User: What surface of the target does this minibinder cover?

Expert: It covers an acid-rich helical face of a bacterial transposase, along with a neighbouring loop.

User: These are the starting sequences.

Target: MNEKFIEKLYKAIIKDGIDEYKDLLGNTNLEDATDKYWEKSLDLYKSLTADNREKMLKFAELVMIDTISNIFGVLDGSTSLPEESFECKVSINGNSTENELQDTFLAYVEDIAESQQ

Binder: GFEQMENYFADKKLRAQNQFREVKRGEKDKEKGEKSIDKKKKGAEKRAKRQYELFKKKHNLEGDEEVKKKFEKALKKFMKLLEKMKEELFKND

How does the binder sit?

Expert: Its first helix runs past target D66, N70 and L106, its second follows the target's S78 loop and D103 to D111, and both reach E114. All structures and binding effects here are computed and await experimental confirmation. Substitutions are always in the binder, and each round is compared with the reference, the best design so far.

User: The first round is Y8K/K58Y. Y8 hydrogen-bonds to and packs against target E110, while K58 salt-bridges to target E114 and bonds to the Q117 backbone. Does this favour binding or disfavour it?

Expert: It strongly disfavours predicted binding. No reliable pose emerges. Losing the ring, the salt bridge or both could be responsible.

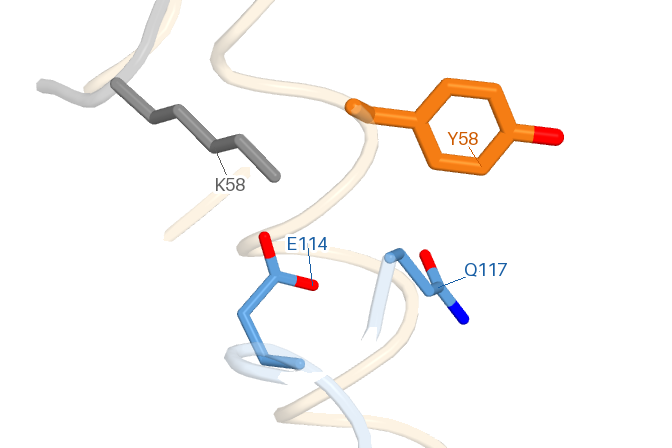
K58Y overlaid on the reference pose near target E114 and Q117, with the old side chain gray, the new one orange and target residues blue. Each close-up shows one of several predicted models, with close polar atoms joined by dashes; the description keeps to bonds found in a majority of the models.

User: K12 rests against target E110, and E22 against target N70. Would I regret ordering K12R/E22D?

Expert: Not really; predicted binding is about unchanged, so the reference stays. R12 gains a salt bridge to E110 and D22 still touches N70, apparently with no net benefit.

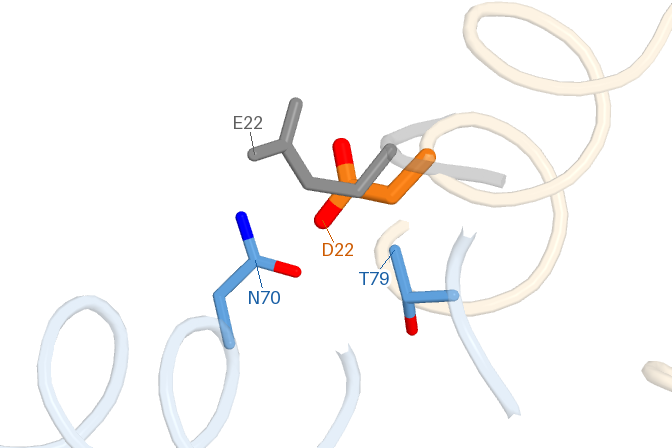
E22D beside target N70 and T79.

User: R47 salt-bridges to target D103 and E110 and packs on L106, A107 and E110. Q51 touches target E110 and hydrogen-bonds to D111. Does R47K/Q51A gain or lose affinity?

Expert: It loses a great deal of predicted affinity, with no dependable pose. Lysine keeps the charge but may not span the acids as arginine's broad tip does, and alanine gives up the hydrogen bond.

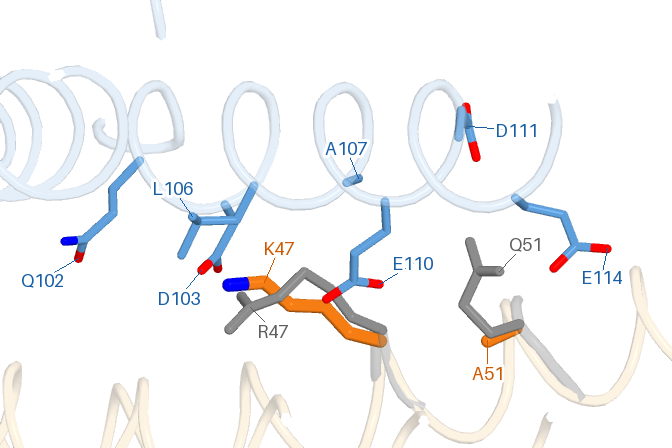
R47K/Q51A overlaid on the reference pose near target D103, E110 and D111.

User: Q4 hydrogen-bonds to target E114 and Q117, and E22 sits against target N70. Would switching to Q4R/E22V improve our hit?

Expert: Yes, a large predicted improvement, making this the reference. R4 forms a salt bridge with E114, and V22 keeps the N70 contact. Adding a positive charge and removing a negative one plausibly both suit this acidic face, though their shares are unknown.

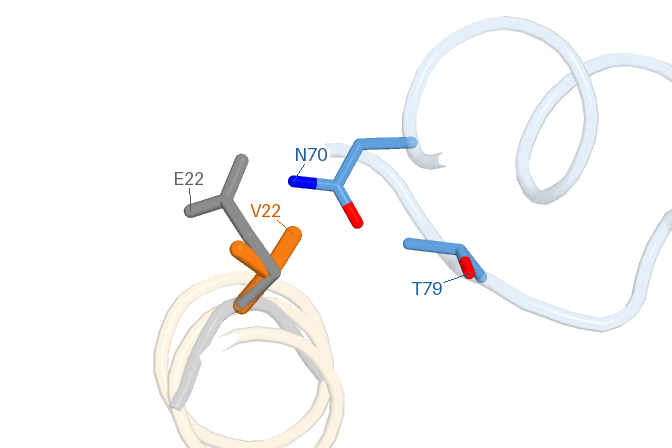
E22V beside target N70 and T79.

User: N18 touches target D66 and hydrogen-bonds to N70; R50 pairs with target D111. With N18T/R50L, would the complex be more or less stable?

Expert: Much less stable in the prediction, which finds no convincing pose. Leucine cannot pair with an acid, and threonine may be too short for asparagine's contacts.

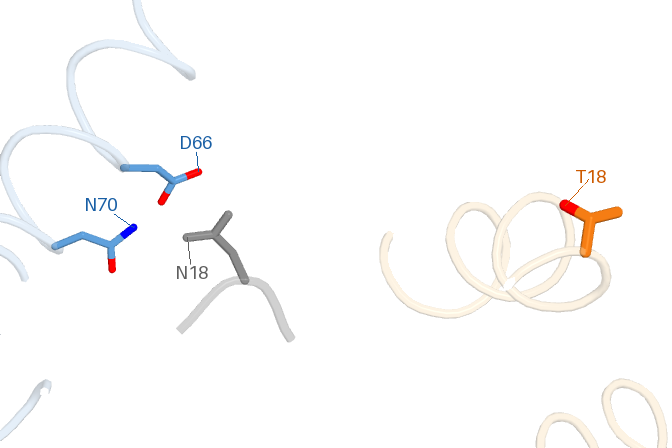
N18T overlaid on the reference pose near target D66 and N70.

User: K12 touches target E110, R15 pairs with target D66 and packs on L106, Q19 grazes the patch around target S69, and R47 bridges target D103 and E110. Does K12L/R15Y/Q19G/R47F favour binding?

Expert: It heavily disfavours modelled binding, and the pose is uncertain. Removing so much positive charge probably hurts, and glycine may weaken the helix.

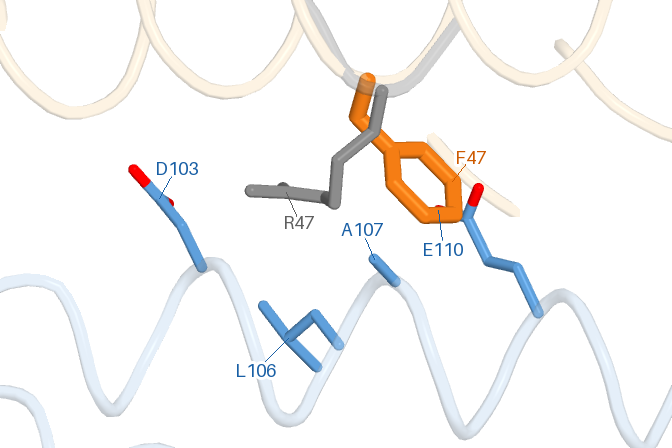
R47F overlaid on the reference pose near target D103, L106, A107 and E110.

User: Would I regret Q19Y/R50A? Q19 only brushes target S69, N70, Q102 and L106, while R50 pairs with target D111.

Expert: Probably; predicted binding gets far worse. Y19 hydrogen-bonds to D66 and S69 and packs on them, N70 and L106. However, A50 has no lasting contact, and binder R15 leaves L106. The lost salt bridge may outweigh the new contacts.

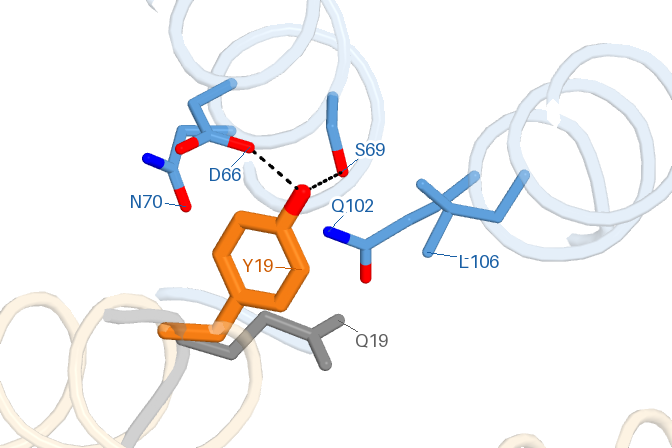
Q19Y among target D66, S69, N70, Q102 and L106.

User: R15 engages target D66 and L106, and R50 engages target D111. Does R15Y/R50I gain or lose affinity?

Expert: Predicted affinity drops sharply, with no trustworthy pose. Neither replacement can form a salt bridge, so both helices likely lose an anchor.

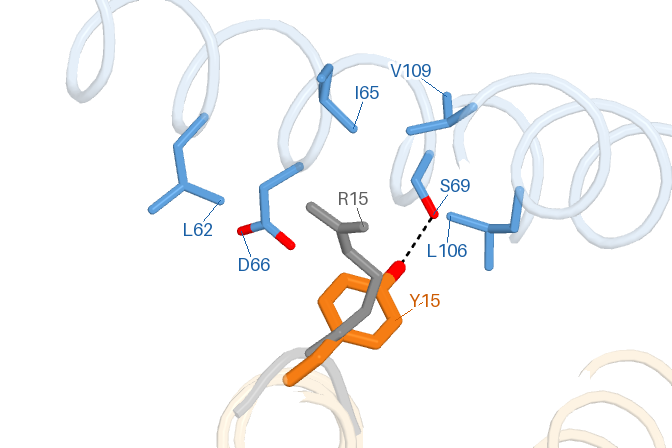
R15Y near target D66, S69 and L106.

User: N18 contacts target D66 and N70, Q19 and S36 graze target L106 and S78 respectively, and Q51 contacts target E110 and D111. Would N18R/Q19M/S36Y/Q51R improve our hit?

Expert: Yes, a predicted improvement, and it becomes the reference. R18 pairs with target D66 and R51 with D111. M19 packs on L106, which binder R15 releases, and Y36 lies across target G77, S78 and T79. Charge pairing and fuller packing may both contribute.

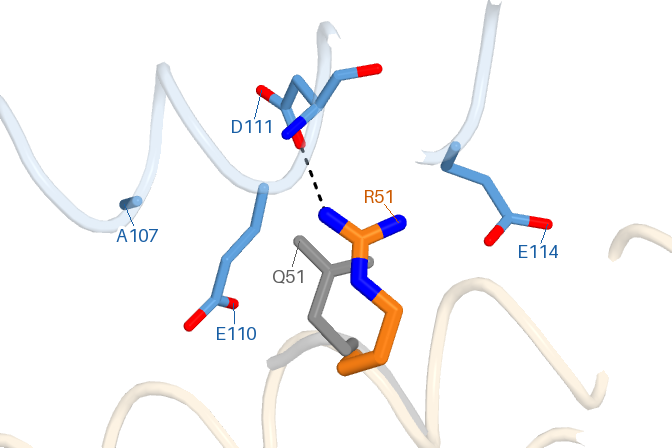
Q51R near target A107, E110, D111 and E114.

User: R15 pairs with target D66, and E27, in the binder's loop, hydrogen-bonds to and packs on target S80. Would R15Y/E27S make the complex more or less stable?

Expert: Less stable, as modelled. Y15 bonds to target S69 and packs on L106, which binder M19 no longer touches, while S27 scarcely reaches S80. The new contacts seem a poor trade for those lost at D66 and S80.

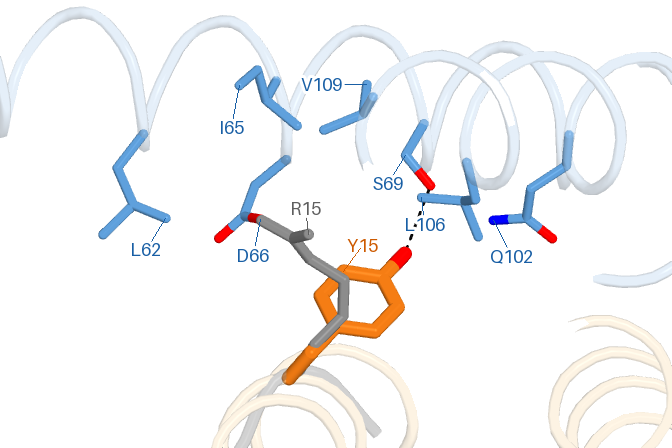
R15Y near target D66, S69 and L106.

User: K12 leans on target E110, and K13 has no persistent target contact. Does K12S/K13A favour binding or disfavour it?

Expert: It favours predicted binding and becomes the reference. Neither new residue holds the target, and binder R51 stops packing on E110, so contacts don't explain the gain. Alanine might steady the helix.

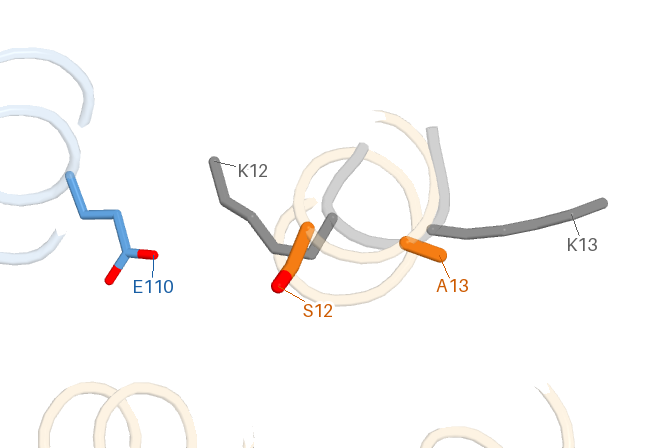
K12S/K13A near target E110.

User: R4, Y8, R15 and E27 make polar contacts with target E114, E110, D66 and S80, respectively. Would I regret R4F/Y8F/R15Y/E27M?

Expert: Probably; computed binding is far worse. F4 packs on E114 and Q117, F8 on E110, and Y15 on L106 while bonding to S69; M27 hardly meets S80. Binder K28 gains bonds to the target backbone, but greasy side chains appear to be poor partners for these acids.

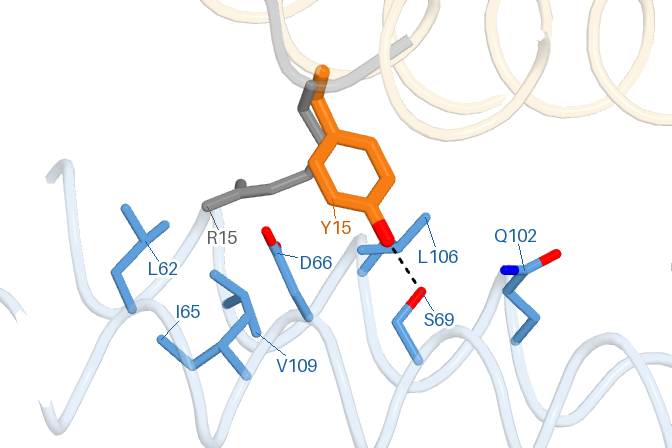
R15Y near target D66, S69 and L106.

User: With R15 on target D66 and E27 on target S80, does R15K/E27S gain or lose affinity?

Expert: It loses predicted affinity. K15 gives up D66 and merely brushes target V109, while S27 barely reaches S80. Charge alone may not suffice at position 15, although the shared E27S could also explain this loss and that of R15Y/E27S.

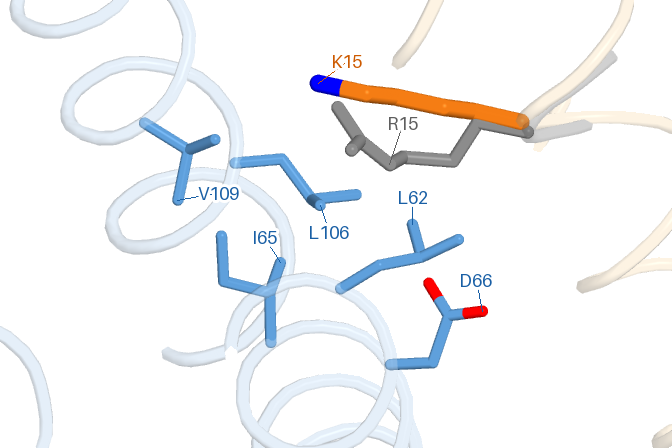
R15K near target D66, L106 and V109.

User: E27 bonds to target S80, and L54 grazes target D111. Would E27F/L54F improve our hit?

Expert: No, a major predicted setback. F27 packs on S80 without the hydrogen bond, and F54 still only grazes D111. The missing bond may matter, but contacts hardly explain so large a drop.

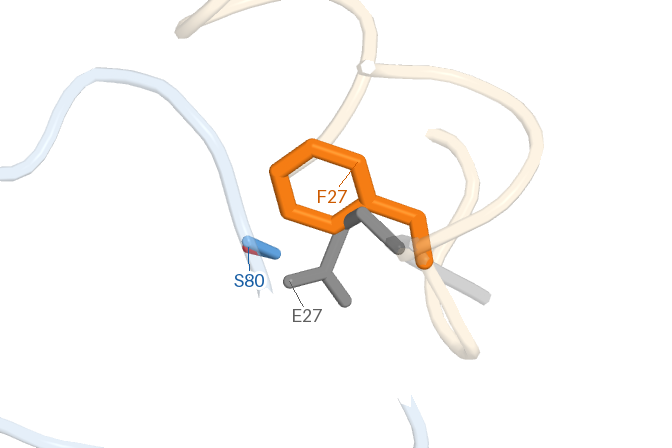
E27F beside target S80.

User: R47 bridges target D103 and E110, and R50 pairs with target D111. Would R47Q/R50P leave the complex more or less stable?

Expert: Far less stable in the model, with no well-defined pose. Both charges disappear, and proline probably disrupts the second helix.

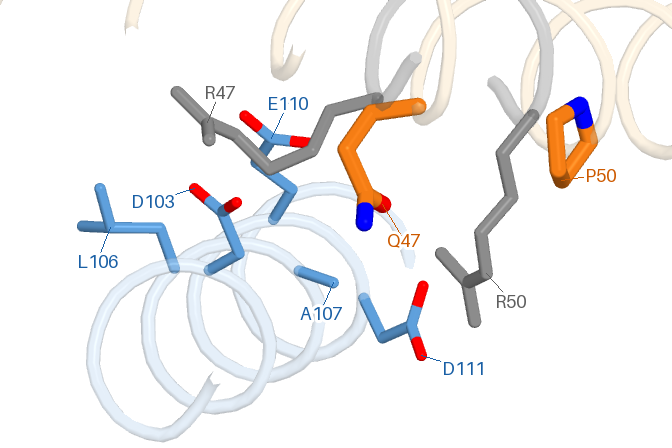
R47Q/R50P overlaid on the reference pose near target D103, E110 and D111.

User: R4 and R50 pair with target E114 and D111, Y36 covers the target's S78 loop, and K40 hydrogen-bonds to target S78, T79 and Q102. Does R4F/Y36I/K40H/R50Q favour binding?

Expert: It greatly disfavours predicted binding. F4 only packs on E114, I36 touches just S78, H40 keeps only the S78 backbone bond, and Q50 loses D111. Binder R51 pairs with E114 as K58 lets go. The damage is probably spread across several sites.

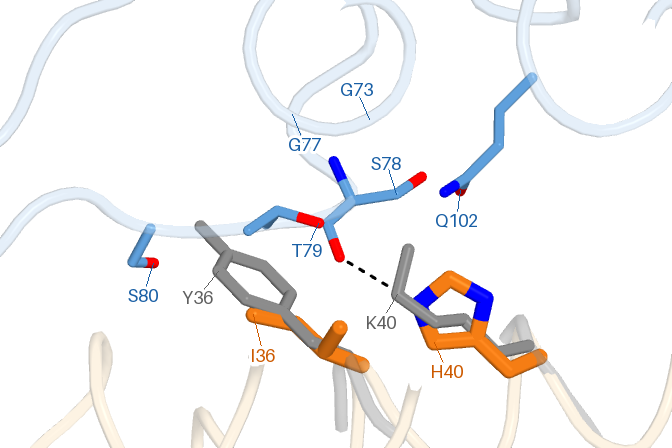
K40H/Y36I near target G77, S78, T79 and Q102.

User: K40 holds target S78, T79 and Q102, and R50 holds target D111. Would I regret K40Q/R50H?

Expert: Probably; expected binding is much worse. Q40 retains the S78 backbone and T79 but misses Q102, H50 hardly touches D111, and binder E27 loses target S80. Shorter, largely neutral side chains seem inadequate here.

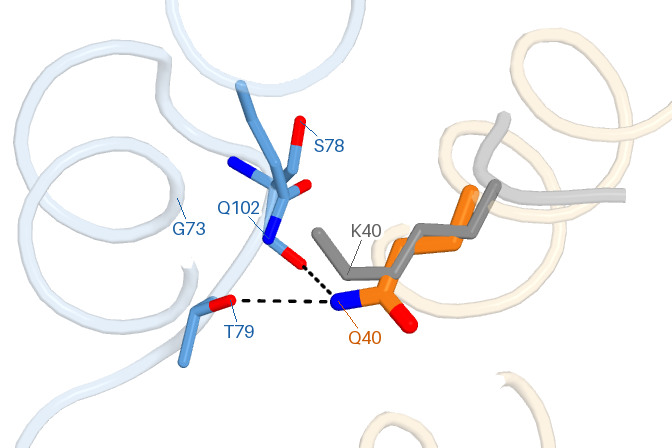
K40Q near target S78, T79 and Q102.

User: M19 packs on target L106, and V22 on target N70. Does M19Q/V22I gain or lose affinity?

Expert: It loses predicted affinity. I22 still meets N70, but Q19 only skims S69, Q102 and L106. That suggests methionine's hydrophobic contact helps, though isoleucine's extra bulk could also cost something.

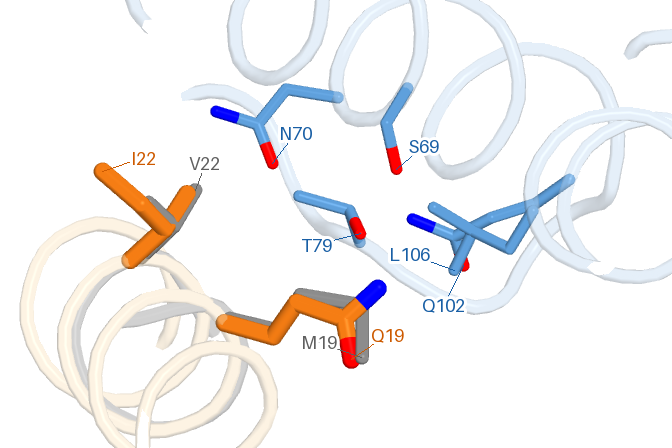
M19Q/V22I near target S69, N70 and L106.

User: Y36 lies over target G77, S78 and T79, and R51 pairs with target D111. Would Y36V/R51H improve our hit?

Expert: No, a large predicted setback. V36 reaches only S78, and H51 trades its salt bridge for packing on target E114. Reduced loop coverage and lost charge are both plausible causes.

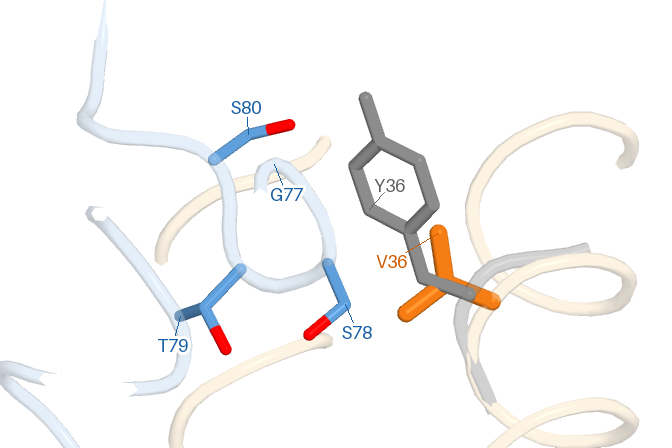
Y36V beside target G77, S78, T79 and S80.

User: Which design comes out best?

Expert: The one carrying Q4R/K12S/K13A/N18R/Q19M/E22V/S36Y/Q51R, which has a confidently modelled interface and is predicted to bind far better than the start.

Final binder: GFERMENYFADSALRAQRMFRVVKRGEKDKEKGEKYIDKKKKGAEKRAKRRYELFKKKHNLEGDEEVKKKFEKALKKFMKLLEKMKEELFKND

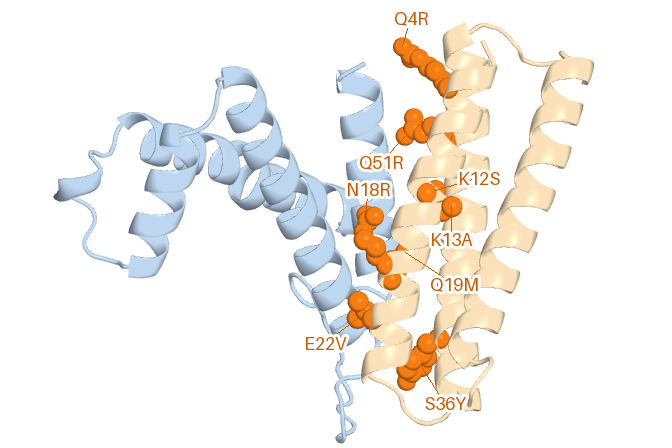
The final complex, with the target pale blue, the binder pale orange and changed side chains as orange spheres.

User: What does this target want from a binder?

Expert: The predictions favour long, positive side chains facing its acids: binder R4 and K58 at target E114, R15 and R18 at D66, R47 between D103 and E110, and R50 and R51 at D111. Every variant replacing R47 or R50 fares far worse, although substitutions always come in groups, so individual roles remain inferences.

They also favour binder Y8 bonding to target E110, hydrophobic M19 on L106 and compact V22 by N70. At the target's loop, they favour binder Y36 for broad packing, K40 for hydrogen bonds to S78, T79 and nearby Q102, and E27 for S80.

Positive charge is not needed everywhere, since binder positions 12 and 13 do well with small neutral residues. The predictions argue against shortening the arginines that pair with acids, shrinking the side chains that hold the loop, placing proline or glycine in the interface helices, and trading salt bridges for aromatic packing.